# Varying an antibody Fv against an ArsR family regulator

The only phenylalanine in this target, an ArsR family transcriptional regulator from Bacteroidota, lies in a helix at the site the antibody was designed to cover. Around it are a tyrosine, histidines and several polar and charged side chains. All structures here were computed, and so was every verdict on whether binding rose, fell or held; nothing was measured.

Target sequence: MELKQIEKISKALSDSNRLKILQYMQQHQGKMECQEIGSFLDLTQPSISHHIKKLVEADLIQPQKEGRHYNYTIHAKTWEEYITSLTKM

Starting Fv: VH: EVQLQQSGAELVKPGASVKLSCTASGFDITYYLMHWVKQRPEQGLEWIGRILQFLGNIKYDPKFQGKATITADTSSNAAYLQLSSLTSEDTAVYFCARFRSRSNYWGQGTLVTVSS VL: DIVLTQSPASLAVSLGQRATISCRASESLIGLGSNNLHWYQQKPGQPPKLLIYRDEPNPSGIPTRFSGSGSRTDFTLTINPVEADDVATYYCQQGGTAPIAFGGGTKLEIK

Here is the predicted structure of the unmutated complex.
């Protein structure tokens, strides 16, 4: 994994709300509907969209659109490569 | 099989407190949003609040702030609703529920009767 | 806080006919590109049962004669055709933001 991508992932993980989103997803087979975030985080809609965008841009989660709805899944390979890269630093 | 088993009916005096339980089977409540809903006789449904235990996230409808306390216990796999300073307005059936996407499970409800 | 207003409060419909129940939200329910409105059926002595989840296909075990429609602030539950087993109270619910709101309910009777 290139240093630029390691940096992008590290920046995405340096936010407590994004960590909570990932923790929630991990407990649910790595899956989440977008509207679930508002159920356990006290955030505005723009803030929720911002956090999702950051996680997607870091390749930590991946969207799957079904009609007007998005489901998100944890990008397990990205996570594995990130951890491996950190242990080799 | 997912099931929510609620504690039995309560007959209590005004000014007292009561603690209702909701025991889950078929899943670990630690990782699910657990909700409490009030239904007075011949009236509609009122959301009381919810808990997500592993993140320590608890939220109440403002109308129930100070009236309701929601907790959960991982070891007993149960959620709890405590109601304080009971009045006749608290006479209702109280449901626990697990809401997640299309997955929607309700307990059978617990009748609380506040009678002098 | 979001307020849901259901109408009518009660409705009497002949067997085989169409029942239409309205739910109006005090503000738009479109969150993250979707409507966050659900419909429940409740029979006496029972907990509510999910009938319609957002604008998605009916949950498992829910007949296609139950359908939800609408967007933003105006939503409709349609039961067509009405059967004897449909005698119940119906509630809309918004599930997007706390505090979660329920409509006041609509009692359906067979005339």

Residues are numbered sequentially along each chain, without an antibody numbering scheme. Each mutant was made from, and compared with, the incumbent, meaning the best design up to that point.

## 1. Heavy-chain S101D

S101D, in CDR-H3, was predicted to destabilize the complex severely. The hydroxyl of heavy-chain Ser101 had formed a hydrogen bond with target Glu33, and the mutant could not be placed reliably on the target. An ionized aspartate cannot donate that bond, and it would bring negative charge toward target Glu33 and Glu36, a likely source of repulsion.

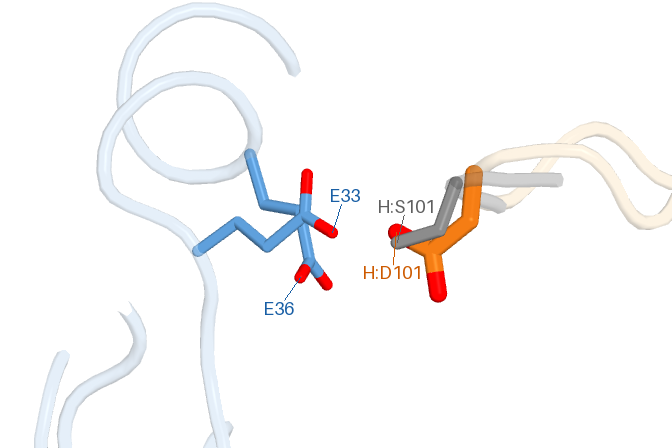
Heavy-chain S101D near target Glu33 and Glu36, with the old side chain in gray, the new one in orange and target residues in blue. The close-ups each come from a single predicted structure, whose polar contacts are dashed; a bond that most other predictions lack is treated as absent in the text.

## 2. Heavy-chain L55H + S101G

With L55H + S101G, predicted binding was greatly reduced. Heavy-chain Leu55, in CDR-H2, had rested against target Lys20, Gln23 and Phe40, and no dependable binding mode emerged for the mutant. Histidine is more polar than leucine and may fit that surface poorly, while glycine removes the hydroxyl that bonded to target Glu33 and loosens the loop. Either change could have been responsible.

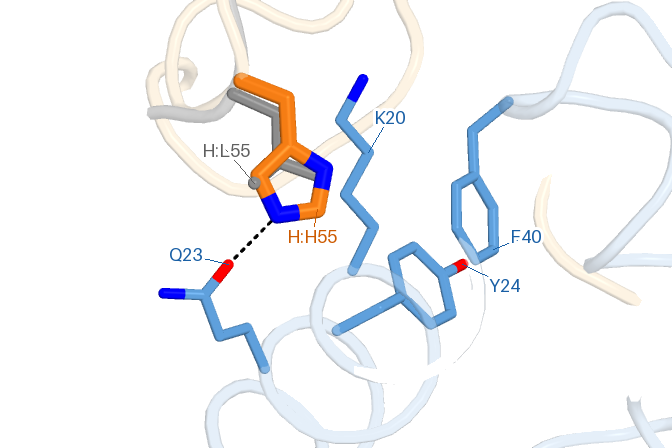
Heavy-chain L55H with target Lys20, Gln23, Tyr24 and Phe40.

## 3. Heavy-chain R100Y + light-chain D55A

The mutant carrying heavy-chain R100Y + light-chain D55A was predicted to bind far worse. Heavy-chain Arg100, in CDR-H3, had made a salt bridge with target Glu36, hydrogen-bonded to Tyr24 and the Lys31 backbone, and packed against His28 and Glu36. Light-chain Asp55, in CDR-L2, had hydrogen-bonded to target His69.

Tyrosine lacks arginine's charge and multiple donors, and an alanine side chain makes no hydrogen bonds. The mutant's placement was too uncertain to read contacts from, and the two effects could not be separated.

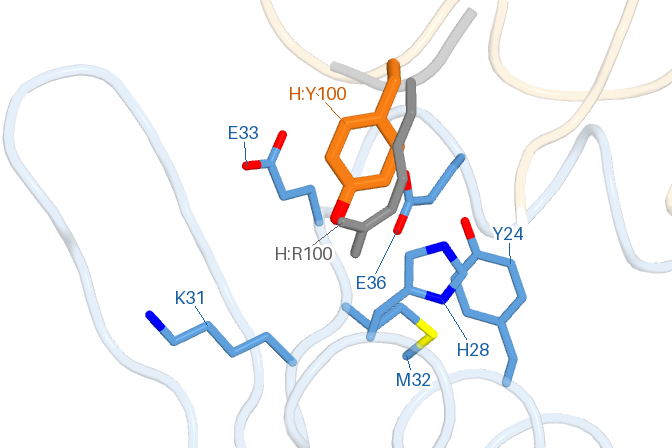
Heavy-chain R100Y with target Tyr24, His28, Lys31, Met32, Glu33 and Glu36.

## 4. Heavy-chain R100H

R100H alone was predicted to diminish binding sharply. Again no trustworthy arrangement of the complex was found, but here the loss belonged to one position. Histidine is shorter than arginine and mostly neutral, so it probably could neither pair with the charge of target Glu36 nor reach both Tyr24 and the Lys31 backbone.

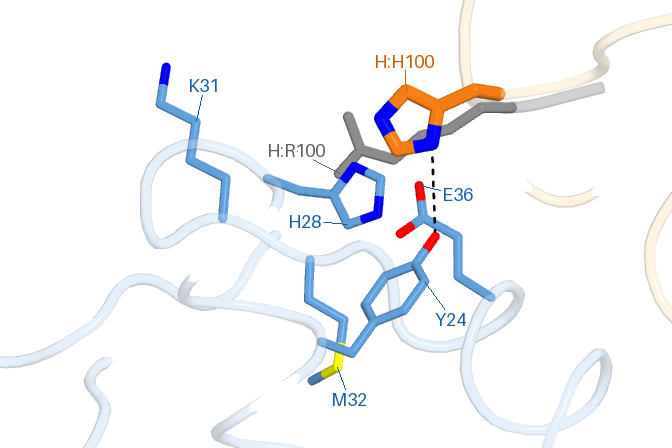
Heavy-chain R100H with target Tyr24, His28, Lys31, Met32 and Glu36.

## 5. Heavy-chain Y31M

In CDR-H1, Y31M was predicted to destabilize the complex markedly. Heavy-chain Tyr31 had lain against target Gln27 and made a backbone hydrogen bond with His28; the methionine mutant had no well-defined position on the target. A backbone bond is in principle open to either residue, so the loss suggested that the flat, rigid ring mattered, perhaps as a surface for Gln27 or as a brace for the loop.

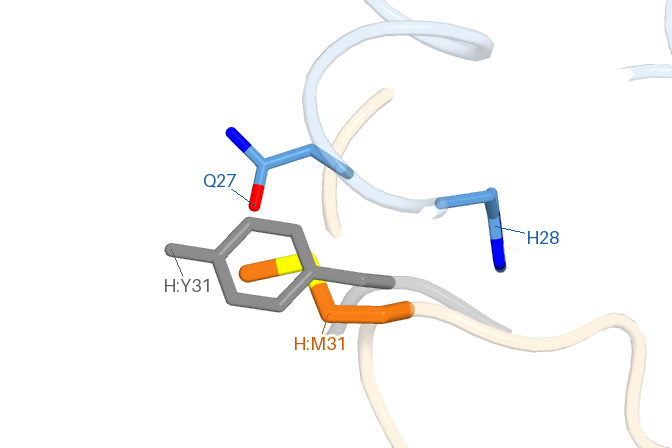
Heavy-chain Y31M beside target Gln27 and His28.

## 6. Heavy-chain F54V + L55D

Predicted binding fell steeply with F54V + L55D in CDR-H2. Heavy-chain Phe54 had covered target Gln23, Tyr24 and Gln27, and its neighbor Leu55 had extended that cover to Lys20 and Phe40. The mutant did not settle into a credible complex.

Valine offers much less surface than phenylalanine, and aspartate would put a charge against the ring of target Phe40. Both mutants that made heavy-chain position 55 more polar fared badly, although each carried a second change.

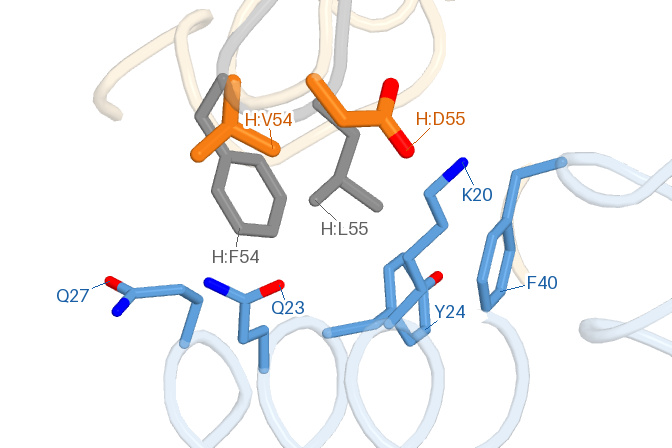
Heavy-chain F54V + L55D, laid onto the earlier design's pose, with target Lys20, Gln23, Tyr24, Gln27 and Phe40.

## 7. Light-chain A98S

A98S, in CDR-L3, left predicted binding essentially unchanged. Light-chain Ala98 had no consistent contact with the target, and serine only grazed target Gly38 and Ser39. The added hydroxyl apparently found no useful partner at this edge of the interface, and the incumbent stayed.

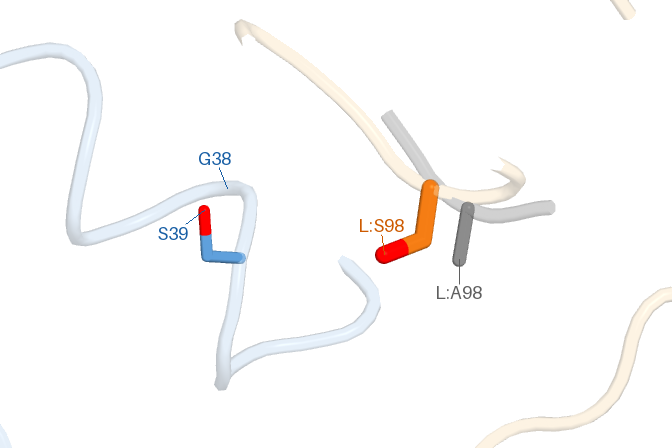
Light-chain A98S near target Gly38 and Ser39.

## 8. Light-chain R54S

The CDR-L2 mutant R54S was predicted to bind about as well as the incumbent. Light-chain Arg54 had formed a salt bridge with target Glu33 and had both hydrogen-bonded to and packed against Gln35 and His69. Serine merely brushed the latter two, while light-chain Tyr53 gained packing against target Gln35.

That gain may have compensated in part, but the contacts did not really explain why so much could be given up. A well-connected residue in a model can still be dispensable.

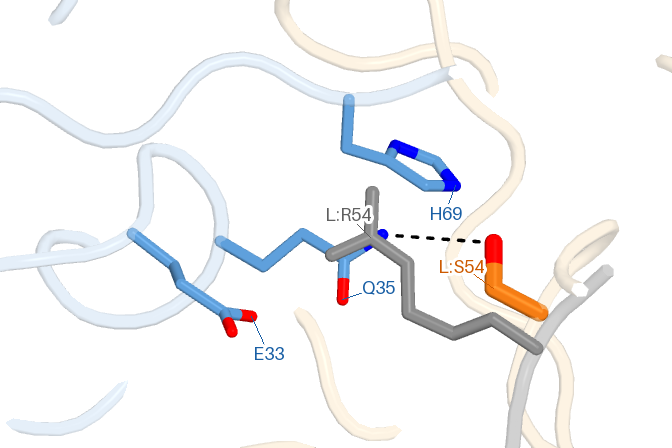
Light-chain R54S with target Glu33, Gln35 and His69.

## 9. Light-chain E56D

Predicted binding was about the same after E56D, also in CDR-L2. Light-chain Glu56 had leaned on target His69, with its negative charge close to that of Glu33. The shorter aspartate drew away from Glu33 but hardly reached His69, and light-chain Tyr53 now packed against target Glu33. Relief of repulsion and loss of packing may have cancelled, or both may have been minor.

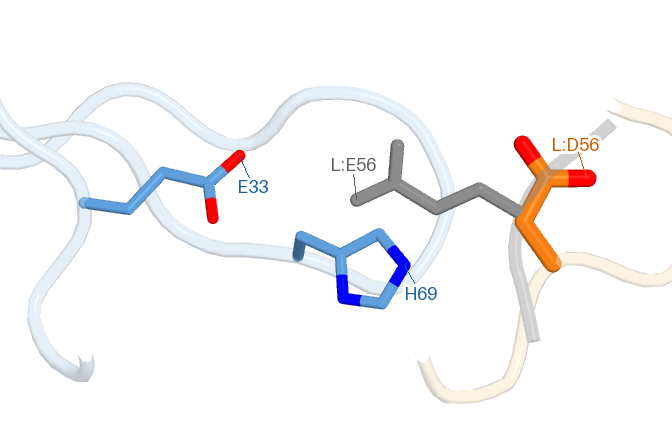
Light-chain E56D with target Glu33 and His69.

## 10. Heavy-chain N57K + light-chain L32V

Together, heavy-chain N57K + light-chain L32V were predicted to leave binding much as it was. In CDR-H2, heavy-chain Asn57 had hydrogen-bonded to the backbone of target Phe40; lysine gave up that bond and sat near the like-charged target Lys20. In CDR-L1, light-chain Val32 kept the leucine's contact with target Cys34.

Packing was also lost between heavy-chain Phe54 and target Gln27, heavy-chain Leu55 and target Gln23, and light-chain Arg54 and target Gln35. Why these losses cost so little was unclear, and the pair was not carried forward.

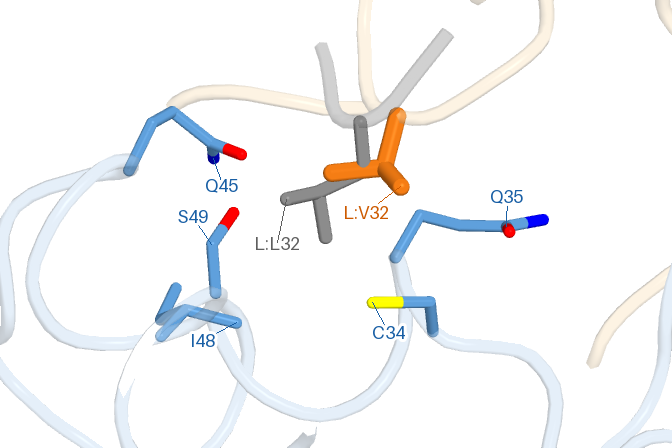
Light-chain L32V with target Cys34, Gln35, Gln45, Ile48 and Ser49.

## 11. Heavy-chain K59Y + light-chain D55L

Heavy-chain K59Y + light-chain D55L made no appreciable difference to predicted binding. The salt bridge from heavy-chain Lys59, in CDR-H2, to target Asp42 disappeared, as did the hydrogen bond from light-chain Asp55 to target His69. Neither replacement engaged the target consistently. Light-chain Glu56 also lost its proximity to target Glu33 and His69, and heavy-chain Leu55 its packing on target Gln23.

Polar pairs often gain little over contact with water, which could explain the tolerance. The result also hinted that R100Y had done more harm than D55A in mutant 3.

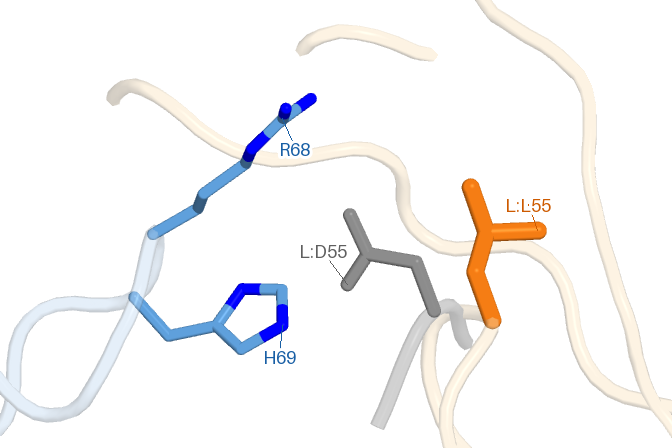
Light-chain D55L near target Arg68 and His69.

## 12. Light-chain L32I

L32I was predicted to neither stabilize nor destabilize the complex noticeably. Like the leucine, light-chain Ile32 packed against target Cys34, and it reached Ile48 as well, while heavy-chain Leu55 slipped off target Gln23. Leucine, valine and isoleucine had now all maintained the Cys34 contact, suggesting a spot that accepts aliphatic side chains of various shapes. The starting design remained the incumbent.

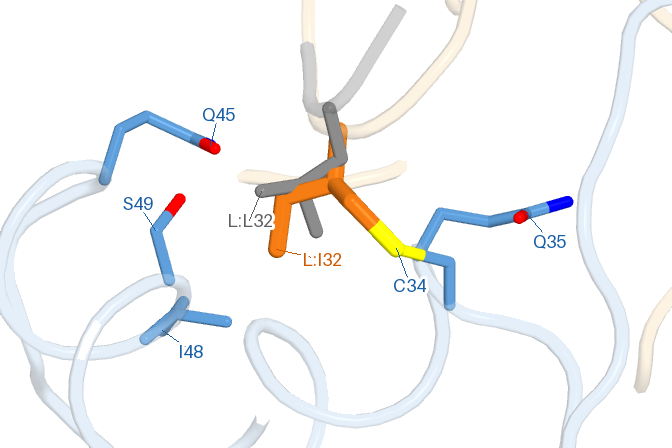
Light-chain L32I with target Cys34, Gln35, Gln45, Ile48 and Ser49.

## 13. Heavy-chain L33V

L33V, in CDR-H1, was predicted to boost binding greatly. Heavy-chain Leu33 had pressed against target Ser39, whereas valine only skimmed Ser39 and Phe40. New hydrogen bonds appeared from heavy-chain Arg50 to the backbone of target Gly38 and from heavy-chain Asn57 to target Lys20. Across the interface, light-chain Tyr53 lost its hydrogen bond to target Glu33, and light-chain Arg54 and Asp55 lost, respectively, packing and a hydrogen bond with target His69.

The smaller side chain plausibly let the heavy chain seat better against the helix bearing target Ser39, at the expense of less useful light-chain contacts. This mutant became the incumbent.

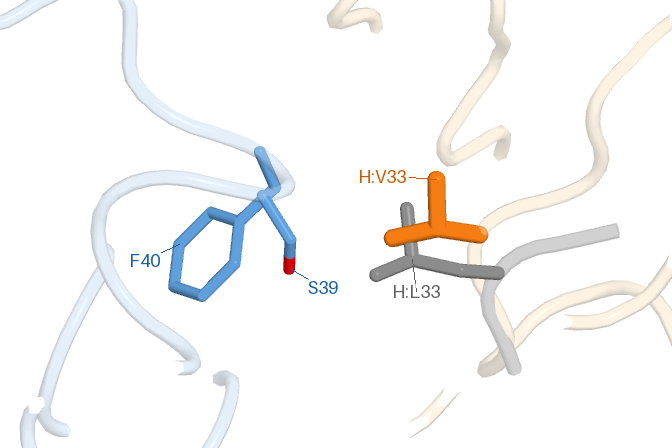
Heavy-chain L33V beside target Ser39 and Phe40.

## 14. Light-chain G31Y + G95M

On the L33V background, G31Y + G95M was predicted to stabilize the complex further, by a clear margin. Light-chain Gly31, in CDR-L1, had scarcely met target Gln45, but tyrosine laid its ring against both Gln35 and Gln45. Position 95, in CDR-L3, had no regular target contact as either glycine or methionine.

The heavy chain gained too: Val33 packed against target Ser39, Asn57 packed against target Phe40, and Arg102 formed a salt bridge with target Glu33. The new aromatic surface was the more visible explanation, but methionine could have helped by shaping the loops, and neither change was tested alone. Both were carried forward.

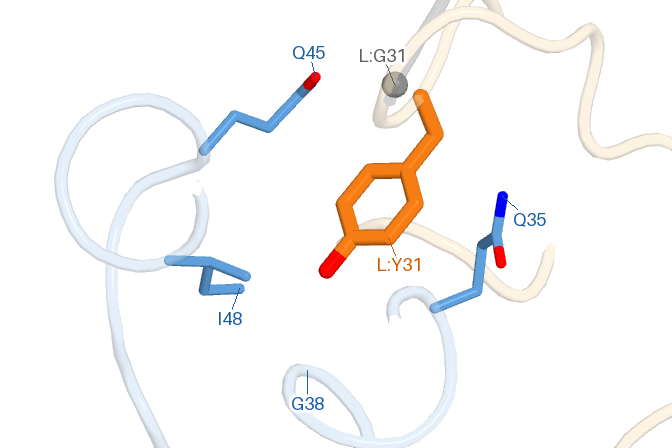
Light-chain G31Y with target Gln35, Gly38, Gln45 and Ile48.

## 15. Heavy-chain R100Y

Made alone on the new incumbent, R100Y was predicted to bind worse. Heavy-chain Tyr100 retained packing against target His28 and Glu36 and hydrogen-bonded to His28, but the Glu36 salt bridge and the bonds to Tyr24 and the Lys31 backbone were gone.

Heavy-chain Arg50 gained packing on target Phe40, and light-chain Tyr53 on target Gln35. Against that, heavy-chain Asn57 lost its packing on target Phe40, light-chain Leu32 its packing on target Ile48, and light-chain Asp55 a backbone hydrogen bond with target Arg68. Taken with R100H, this suggested that a ring could not substitute for arginine's charge and reach, and the change was dropped.

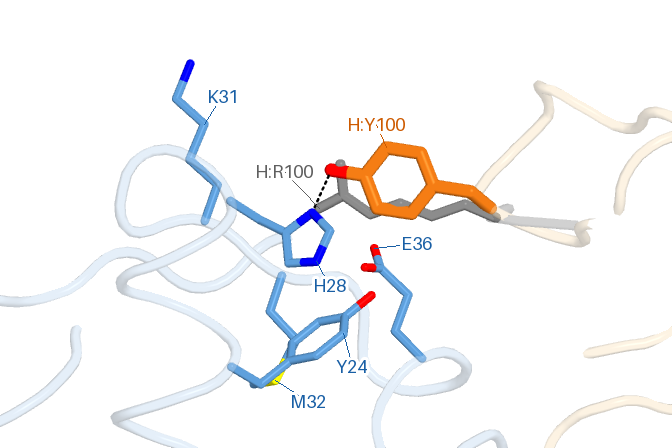
Heavy-chain R100Y with target Tyr24, His28, Lys31, Met32 and Glu36.

## The best design and what the predictions favored

Mutant 14, carrying heavy-chain L33V and light-chain G31Y + G95M, was the best overall. It was predicted to bind far better than the starting Fv, and its interface was modelled with confidence.

Best Fv: VH: EVQLQQSGAELVKPGASVKLSCTASGFDITYYVMHWVKQRPEQGLEWIGRILQFLGNIKYDPKFQGKATITADTSSNAAYLQLSSLTSEDTAVYFCARFRSRSNYWGQGTLVTVSS VL: DIVLTQSPASLAVSLGQRATISCRASESLIYLGSNNLHWYQQKPGQPPKLLIYRDEPNPSGIPTRFSGSGSRTDFTLTINPVEADDVATYYCQQMGTAPIAFGGGTKLEIK

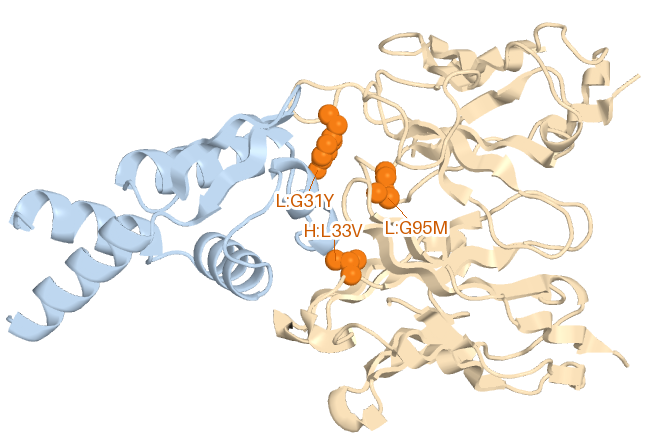
The whole final complex, with the target in pale blue, the Fv in pale orange and the side chains that differ from the start as orange spheres.

The predictions placed most of the burden on the heavy chain. They favored arginine at position 100 to link target Tyr24, Lys31 and Glu36, serine at 101 facing target Glu33, and tyrosine at 31 against target Gln27. Large hydrophobic residues at heavy-chain 54 and 55 appeared to suit the surface around target Tyr24 and Phe40, though that evidence came from paired changes. Beside target Ser39, heavy-chain 33 did much better as the compact valine than as leucine.

On the light chain, the predictions favored tyrosine at 31 over target Gln35 and Gln45, together with methionine at 95, and accepted several aliphatic residues at 32 against target Cys34. Light-chain 54 to 56 and 98, and heavy-chain 57 and 59, tolerated the changes tried, some of them only tested in pairs. The predictions argued against an acid at heavy-chain 101, a ring in place of heavy-chain Arg100, and trading the aromatic and hydrophobic side chains of heavy-chain 31, 54 and 55 for smaller or more polar ones.